The target is the transcription regulator AsnC/Lrp ligand binding domain-containing protein from Candidatus Heimdallarchaeota archaeon LC_3.

Target sequence: MAIIFVLIKCQTGFEKVVKSSIEKMARLVDRIDIVTGEYDLIVQLRAETSGELQRMVLGKLRNIPNIIQTVSLTVIET

Starting minibinder: QRIVAESEDYTVIVDVDPRDGDEDSEASPRRRLRSAFRTAKAKLRLMEADRGGVDPETLETLRAAIAALARALA

Co-folded model of the target and the binder:
């Protein structure tokens, strides 16, 4: 089991649209928070420990329009 | 860019998306990490203050991610 935190910078004015698009990915999304500062959203996802599953989830995020930049923090229990 | 940080209880993979959308300038990898660190710390503070409470494993996991970012910035 792994938890992924994805920090997302959106094009100005598209924060809610991007949030809605991510919510439609629903099954793996635990929560989405709107934040202030250099990033606009923090997405928390849960994934299996498989790297392919994690890559597929991040690939889906990559296809969402109006995202400028992401930083992903994948935390894996040892 | 990918950075791997290991601790006794967790392995943290920090992956910075190389995609650039900002016309003004591309933030250096270190600046992106510093921004991620500040953002993650601010989020942790909000979660700790959350009236509904946050799952202890989520808090522990986020703290591990923040520690990994701090090590990458050192």
């Amino acid at each position: 089991m792994a938890i992924i935190f994805v920090l997302i910078k959106c094009q100005t004015g598209f924060e809610k649209v991007v949030k809605s698009s991510i919510e439609k990915m629903a099954r793996l999304v635990d929560r989405i928070d709107i934040v202030t500062g250099e990033y606009d959203l923090i997405v928390q996802l849960r994934a299996e420990t498989s790297g392919e599953l994690q890559r597929m989830v991040l690939g889906k995020l990559r296809n969402i329009p109006n995202i400028i930049q992401t930083v992903s923090l994948t935390v894996i229990e040892t | 860019q990918r950075i791997v940080a290991e601790s006794e209880d967790y392995t943290v993979i920090v992956d910075v998306d190389p995609r650039d959308g900002d016309e003004d300038s591309e933030a250096s990898p270190r600046r992106r990490l510093r921004s991620a660190f500040r953002t993650a710390k601010a989020k942790l503070r909000l979660m700790e203050a959350d009236r509904g409470g946050v799952d202890p494993e989520t808090l522990e996991t986020l703290r591990a991610a923040i520690a990994a970012l701090a090590r990458a910035l050192a």

Every structure and effect here is computed rather than measured, with outcomes drawn from comparing predicted interfaces.

## Candidate 1: Asp9

Is p.Asp9Ile a gain-of-affinity substitution?

Prediction: No, it sharply reduces modelled affinity. Binder Asp9 sits in a loop just before the second strand and makes backbone hydrogen bonds with target Thr78. With isoleucine, the binder cannot be placed reliably on the target, so the new contacts are unknown. A branched, hydrophobic side chain may suit this loop poorly. The starting design remains the baseline.

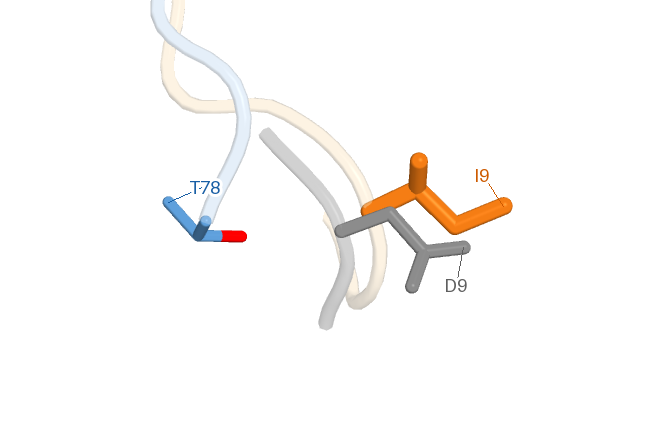
The p.Asp9Ile site beside target Thr78, with the old side chain in gray, the new one in orange and target residues in blue. Dashes in these pictures mark polar contacts in a single prediction; the text counts only contacts that most of the models share.

## Candidate 2: Asp17

Does the p.Asp17Thr variant bind the target more tightly than the baseline does?

Prediction: No, it is expected to bind far less tightly. This binder loop position keeps its backbone pairing with target Thr70 and adds a hydrogen bond there, while binder Arg19 gains contacts with target Ile67 and Ile68. Those gains do not explain the decline. Losing a negative charge near target Arg62 might matter, and Asp17 stays.

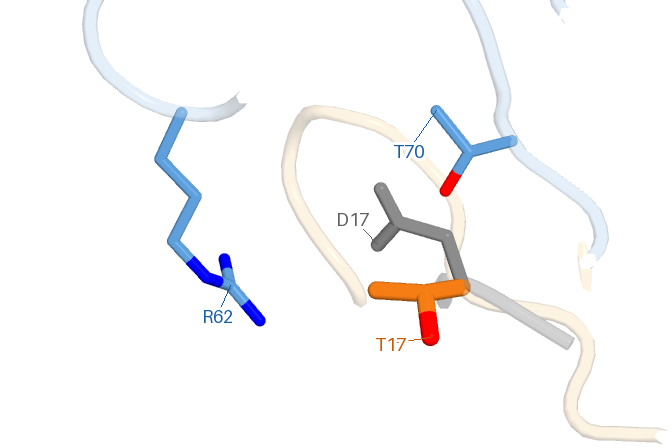
The p.Asp17Thr site with target Arg62 and Thr70.

## Candidate 3: Met47

What happens to binding if we go with p.Met47Leu?

Prediction: Modelled binding gets weaker. Met47, on the binder's first helix, only grazes target Arg31, and the shorter, branched leucine does the same. The contacts offer no explanation for the loss, and the baseline is unchanged.

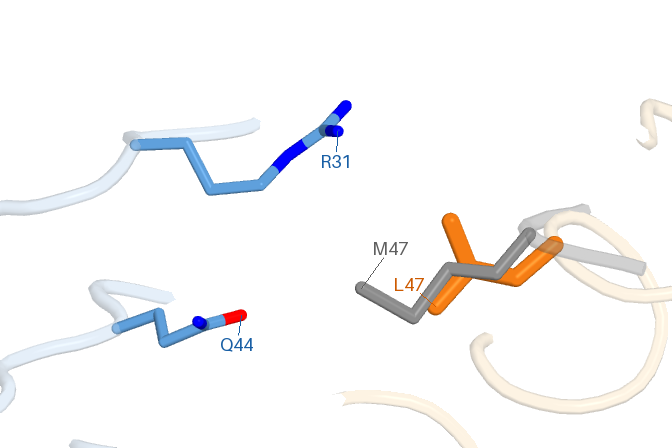
The p.Met47Leu site with target Arg31 and Gln44.

## Candidate 4: Ala36

Would p.Ala36Leu be a gain or a loss for binding to the target?

Prediction: A large computed loss. Ala36, on the binder's first helix, rests its methyl group against target Val71. The leucine variant yields no trustworthy model of the complex. The likely reason is that the helix lies too close to the target here to fit a larger side chain, so alanine stays.

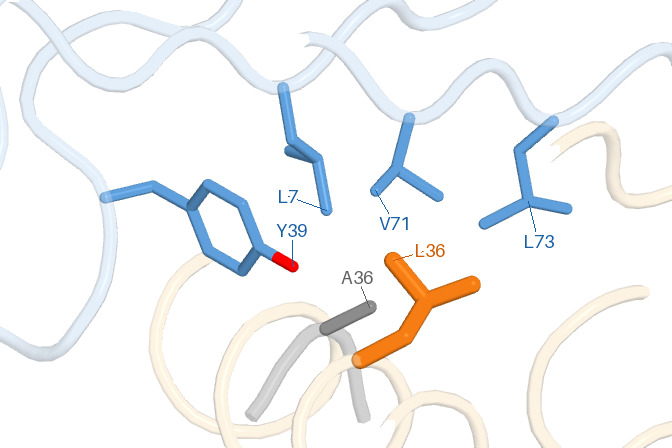
The p.Ala36Leu site with target Leu7, Tyr39, Val71 and Leu73.

## Candidate 5: Asp50

Should we expect p.Asp50Glu to boost binding?

Prediction: No, expect little change. Binder Asp50 lies in a loop and has no consistent partner on the target. Glutamate, one methylene longer, forms a salt bridge with target Arg31, and binder Arg32 picks up a hydrogen bond to target Gln69. Such polar contacts compete with water, which may limit their value. The substitution is not adopted.

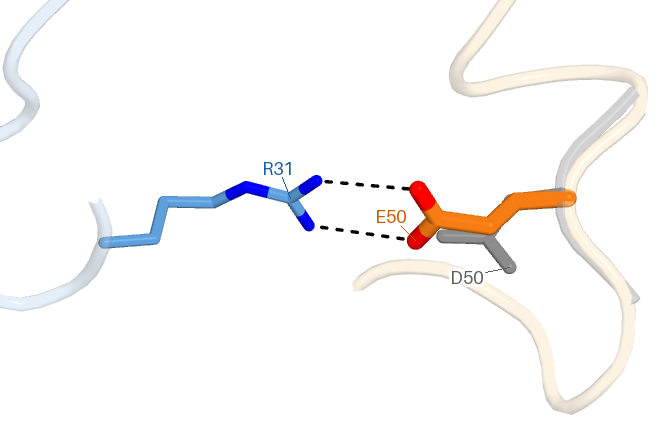
The p.Asp50Glu site with target Arg31.

## Candidate 6: Arg19

Suppose p.Arg19Lys were introduced into the binder. What would happen to its binding?

Prediction: Probably little change at all. In the baseline, binder loop residue Arg19 leans against target Arg62. Lysine keeps the positive charge but makes only glancing contact, which suggests that this packing between like-charged residues contributes little. Arg19 stays.

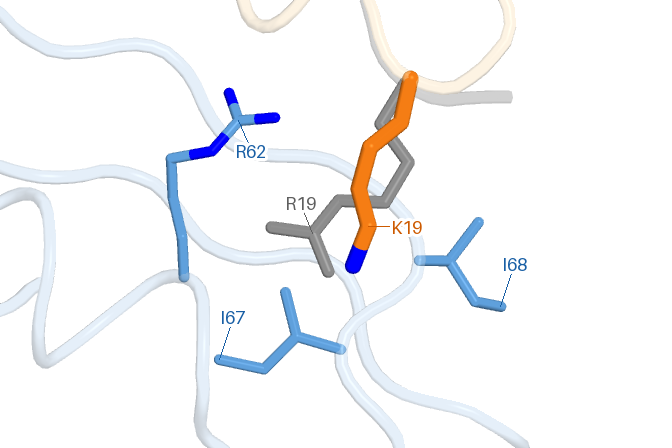
The p.Arg19Lys site with target Arg62, Ile67 and Ile68.

## Candidate 7: Lys43

Is p.Lys43Tyr a gain-of-affinity substitution?

Prediction: Yes, predicted affinity improves. Lys43, on the binder's first helix, lies against target Asp33 and Ile42 and forms a salt bridge with Asp33, but it also brings a positive charge close to target Arg31. Tyrosine replaces the salt bridge with a hydrogen bond, keeps the packing and extends it to target Val35.

A neutral ring tipped with a hydroxyl plausibly suits this mixed patch, covering hydrophobic surface and satisfying the aspartate without repelling the arginine. This candidate becomes the baseline.

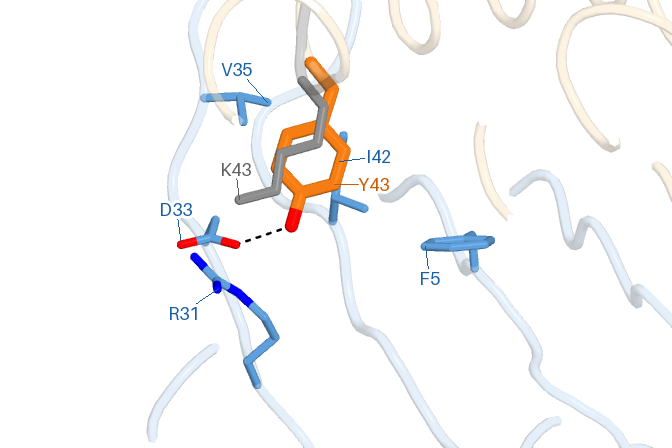
The p.Lys43Tyr site with target Phe5, Arg31, Asp33, Val35 and Ile42.

## Candidate 8: Asp9

Does the p.Asp9His variant bind more tightly than the baseline does?

Prediction: No, it is expected to bind about as tightly. Histidine preserves the binder loop's backbone pairing with target Thr78, though it loses aspartate's additional hydrogen bond there. Elsewhere, target Gln44 switches its hydrogen bond from binder Thr58 to Tyr43. Since histidine is tolerated, isoleucine's trouble probably comes from its shape or hydrophobicity more than from the lost charge. Asp9 stays.

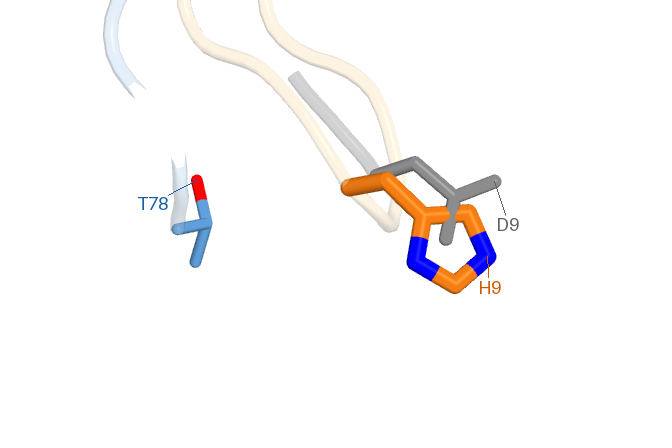
The p.Asp9His site with target Thr78.

## Candidate 9: Glu57

What happens to binding if we go with p.Glu57Asp?

Prediction: Nothing really; computed binding is roughly unchanged. Glu57, on the binder's second helix, touches target Ile3 and forms a salt bridge with target Arg46, but sits near the negatively charged target Glu77. The shorter aspartate makes no lasting contact. Losing attraction and repulsion together may leave the balance even, and Glu57 is retained.

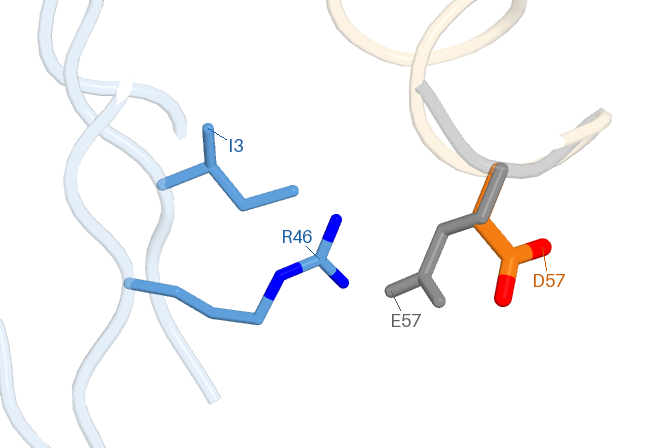
The p.Glu57Asp site with target Ile3 and Arg46.

## Candidate 10: Ile13

Would p.Ile13Gln be a gain or a loss for binding?

Prediction: Neither is expected. Ile13 belongs to the binder's second strand and pairs through its backbone with target Thr74. Glutamine keeps that pairing and adds a hydrogen bond to target Gln54, to no evident benefit. The backbone seems to matter more than the side chain here. The baseline keeps isoleucine.

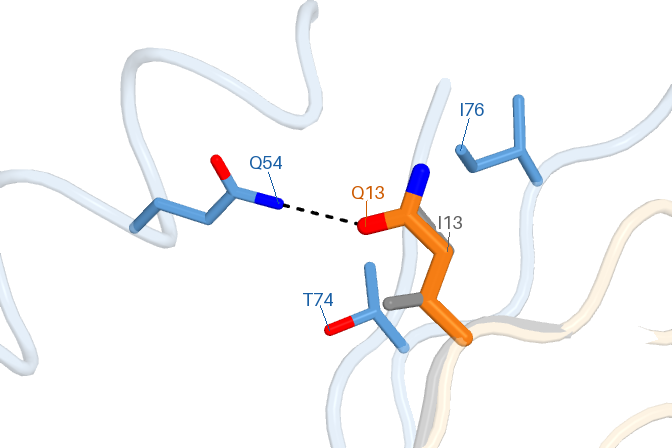
The p.Ile13Gln site with target Gln54, Thr74 and Ile76.

## Candidate 11: Arg19

Should we expect p.Arg19Ser to boost binding?

Prediction: No, expect no real change. In this baseline, binder Arg19 only brushes target Arg62 and Ile67. Serine instead forms a hydrogen bond to the backbone of target Ile68. Farther away, binder Glu57 loses contact with target Ile3, and target Gln44 trades binder Thr58 for Tyr43 as its hydrogen-bond partner. These shifts appear to be minor or to cancel, and serine is not kept.

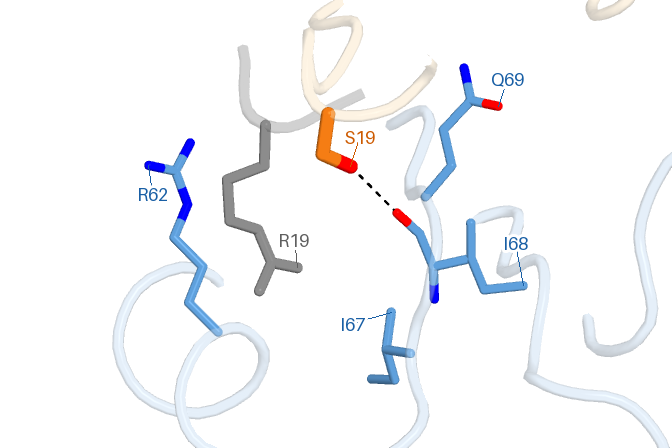
The p.Arg19Ser site with target Arg62, Ile67, Ile68 and Gln69.

## Candidate 12: Arg19

Suppose p.Arg19Asn were introduced. What would happen to binding?

Prediction: Probably very little. Asparagine gives up arginine's faint contacts with target Arg62 and Ile67 and finds no stable replacement. With lysine, serine and asparagine all tolerated, this binder loop position appears to depend little on charge or length. The baseline stands.

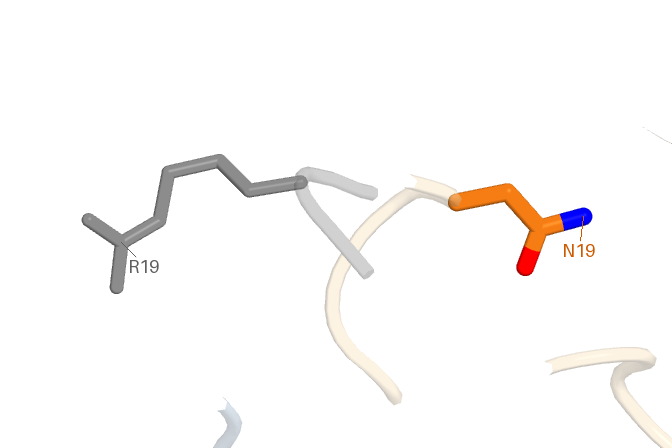
The p.Arg19Asn site, with the old binder overlaid on the new pose and no target residue near enough to draw.

## Candidate 13: Thr61

Is p.Thr61Ala a gain-of-affinity substitution?

Prediction: Yes, modelled affinity improves. Thr61, on the binder's second helix, faces a hydrophobic patch formed by target Ile3, Phe5 and Val75. Alanine contacts the same residues, and may fit better because it is smaller, buries no hydroxyl and favors a helix.

Target Gln44 also moves its hydrogen bond from binder Thr58 to Tyr43. That switch occurs in neutral candidates too, so it is unlikely to explain the gain alone. Ala61 joins Tyr43 in the baseline.

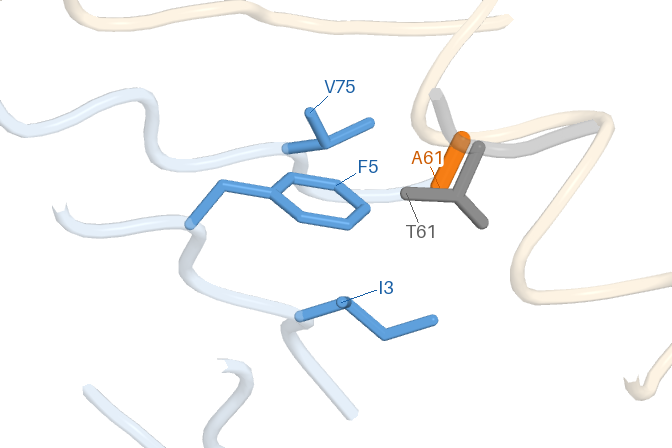
The p.Thr61Ala site with target Ile3, Phe5 and Val75.

## Candidate 14: Ser35

Does the p.Ser35Ala variant bind more tightly than the baseline does?

Prediction: No, it is modelled to bind about as tightly. Ser35, on the binder's first helix, both touches and hydrogen-bonds to target Glu38. Alanine keeps the contact without the hydrogen bond. That bond may be worth little, or alanine's preference for helices may offset its loss. Serine stays.

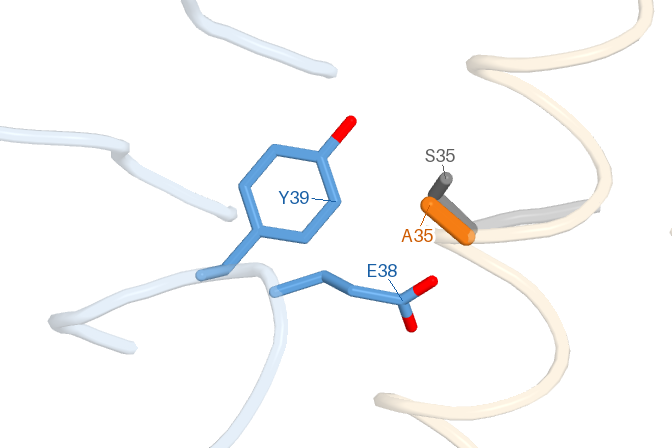
The p.Ser35Ala site with target Glu38 and Tyr39.

## Candidate 15: Tyr43

What happens to binding if we go with p.Tyr43Leu?

Prediction: Computed binding gets weaker. Binder Tyr43 now lies against target Phe5, Asp33 and Ile42, and hydrogen-bonds to target Asp33 and Gln44. Leucine retains only the Ile42 contact. Binder Thr39 gains packing against target Ile42, and binder Thr58 regains its bond to target Gln44, but these do not make up the difference. Hydrophobicity alone seems insufficient here, and tyrosine stays.

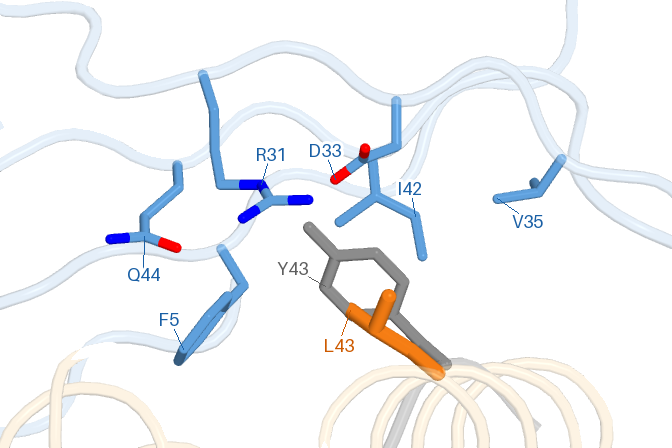
The p.Tyr43Leu site with target Phe5, Arg31, Asp33, Val35, Ile42 and Gln44.

## Candidate 16: Tyr43

Would p.Tyr43Ile be a gain or a loss for binding?

Prediction: A large predicted loss. Like leucine, isoleucine reaches only target Ile42 and cannot supply tyrosine's hydrogen bonds. Binder Thr58 takes over the bond to target Gln44 and also rests against it. Isoleucine branches next to the backbone, which helices accommodate less readily, and this may explain the steeper decline. The baseline keeps Tyr43.

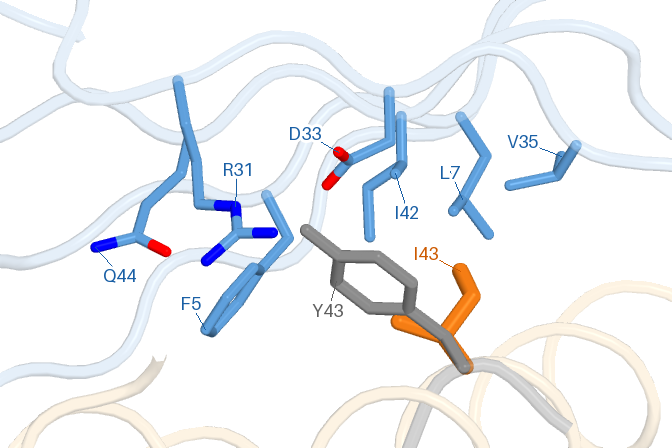
The p.Tyr43Ile site with target Phe5, Leu7, Arg31, Asp33, Val35, Ile42 and Gln44.

## Candidate 17: Met47 and Asp50

Should we expect p.Met47Leu/p.Asp50Glu to boost binding?

Prediction: Yes, a boost is expected. Binder Met47 skims target Gln44, while leucine lightly touches both Gln44 and target Arg31. Binder Asp50 already forms a salt bridge with Arg31 in this baseline, and glutamate maintains it.

These small differences do not account for the gain. On the starting design, p.Met47Leu alone is unfavorable and p.Asp50Glu alone is neutral, so the benefit may depend on their pairing or on the presence of binder Tyr43 and Ala61. Neither can take sole credit, and both enter the baseline.

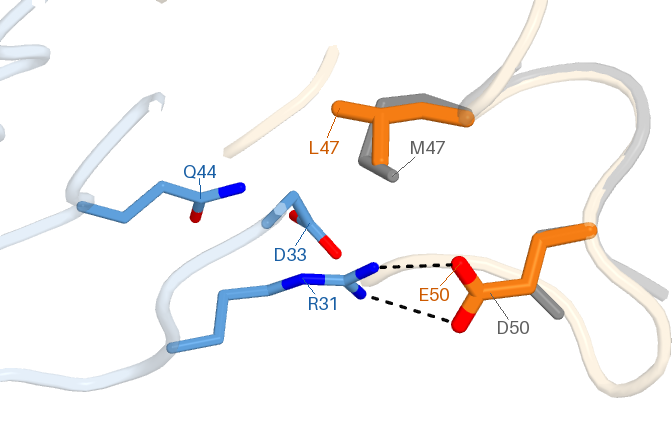
The p.Met47Leu/p.Asp50Glu sites with target Arg31, Asp33 and Gln44.

## Candidate 18: Ser35

Suppose p.Ser35Ala were introduced into this updated baseline. What would happen to binding?

Prediction: Probably little change, as before. Alanine loses serine's hydrogen bond to target Glu38 but still sits against Glu38 and target Tyr39. Binder Arg19 also loses contacts with target Arg62 and Ile67, consistent with its apparently minor role. The substitution is not carried forward.

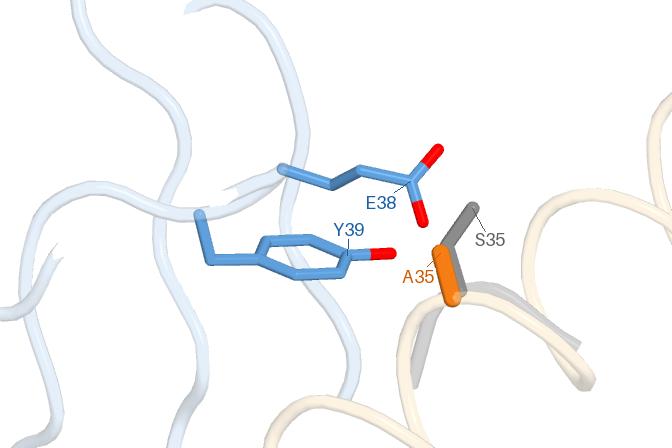
The p.Ser35Ala site with target Glu38 and Tyr39.

## Candidate 19: Arg32 and Ser35

Is p.Arg32Thr/p.Ser35Ala a gain-of-affinity combination?

Prediction: No, predicted affinity is about the same. Arg32, on the binder's first helix, lies against target Gln69, whereas the shorter threonine only grazes target Tyr39, Gln69 and Val71. Binder Ala35 again keeps its packing while losing the hydrogen bond to target Glu38, and binder Ala36 loses contact with target Val71. This stretch of helix seems to tolerate smaller side chains without benefiting from them. Neither substitution is kept.

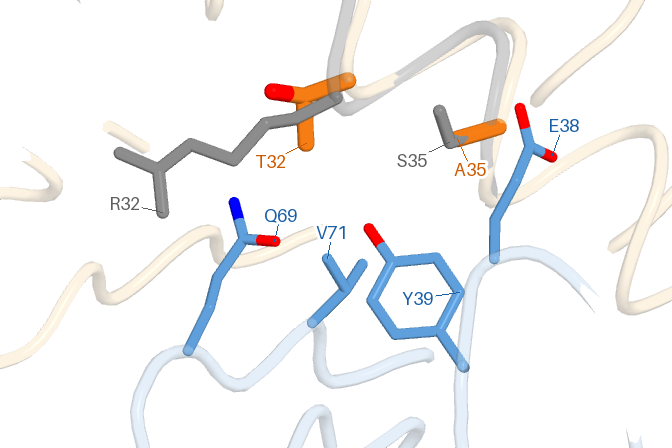
The p.Arg32Thr/p.Ser35Ala sites with target Glu38, Tyr39, Gln69 and Val71.

## What this target wants from a binder

The best design is candidate 17, carrying p.Lys43Tyr/p.Met47Leu/p.Asp50Glu/p.Thr61Ala. It is predicted to bind far better than the starting design, and its interface is modelled with confidence.

Final sequence: QRIVAESEDYTVIVDVDPRDGDEDSEASPRRRLRSAFRTAKAYLRLLEAERGGVDPETLEALRAAIAALARALA

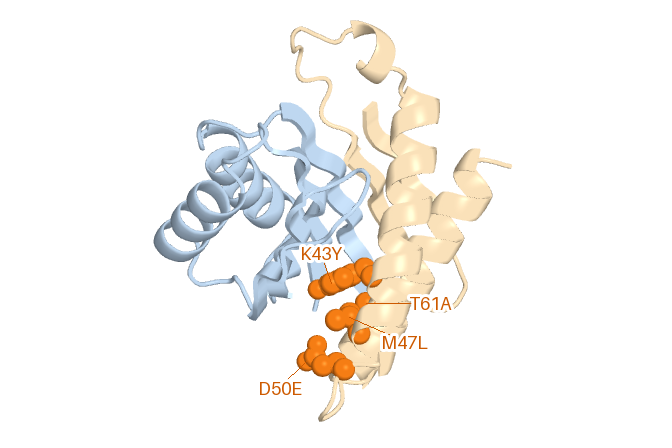
The whole final complex, with the target in pale blue, the binder in pale orange and side chains that differ from the start as orange spheres.

The predictions favor a binder strand that pairs with the target's C-terminal strand. Backbone hydrogen bonds link binder Asp9, Thr11, Ile13, Asp15 and Asp17 to target Thr78, Ile76, Thr74, Ser72 and Thr70, respectively. Between them, binder Tyr10, Val12, Val14 and Val16 cover target Val75, Leu73 and Val71. In the flanking binder loops, aspartate or histidine suits position 9, and aspartate is preferred at 17.

On the binder's helices, the clearest preferences are tyrosine at 43, which combines packing with hydrogen bonds to target Asp33 and Gln44, and small, nonpolar alanines at 36 and 61. Binder Leu62, Ala65 and Leu69 extend the hydrophobic contact over target Phe5 and Leu73. Around that core, charges are largely complementary: binder Asp17 meets target Arg62, binder Arg38 meets target Glu38, and binder Asp55 and Glu57 meet target Arg46. Binder Glu50 pairs with target Arg31 and is favored together with Leu47 in the improved background.

Binder positions 13, 19, 32, 35 and 57 tolerate the alternatives tried, and an added polar contact does not reliably help. The predictions favor avoiding isoleucine at 9, threonine at 17, a side chain as bulky as leucine at 36, and purely aliphatic replacements for Tyr43.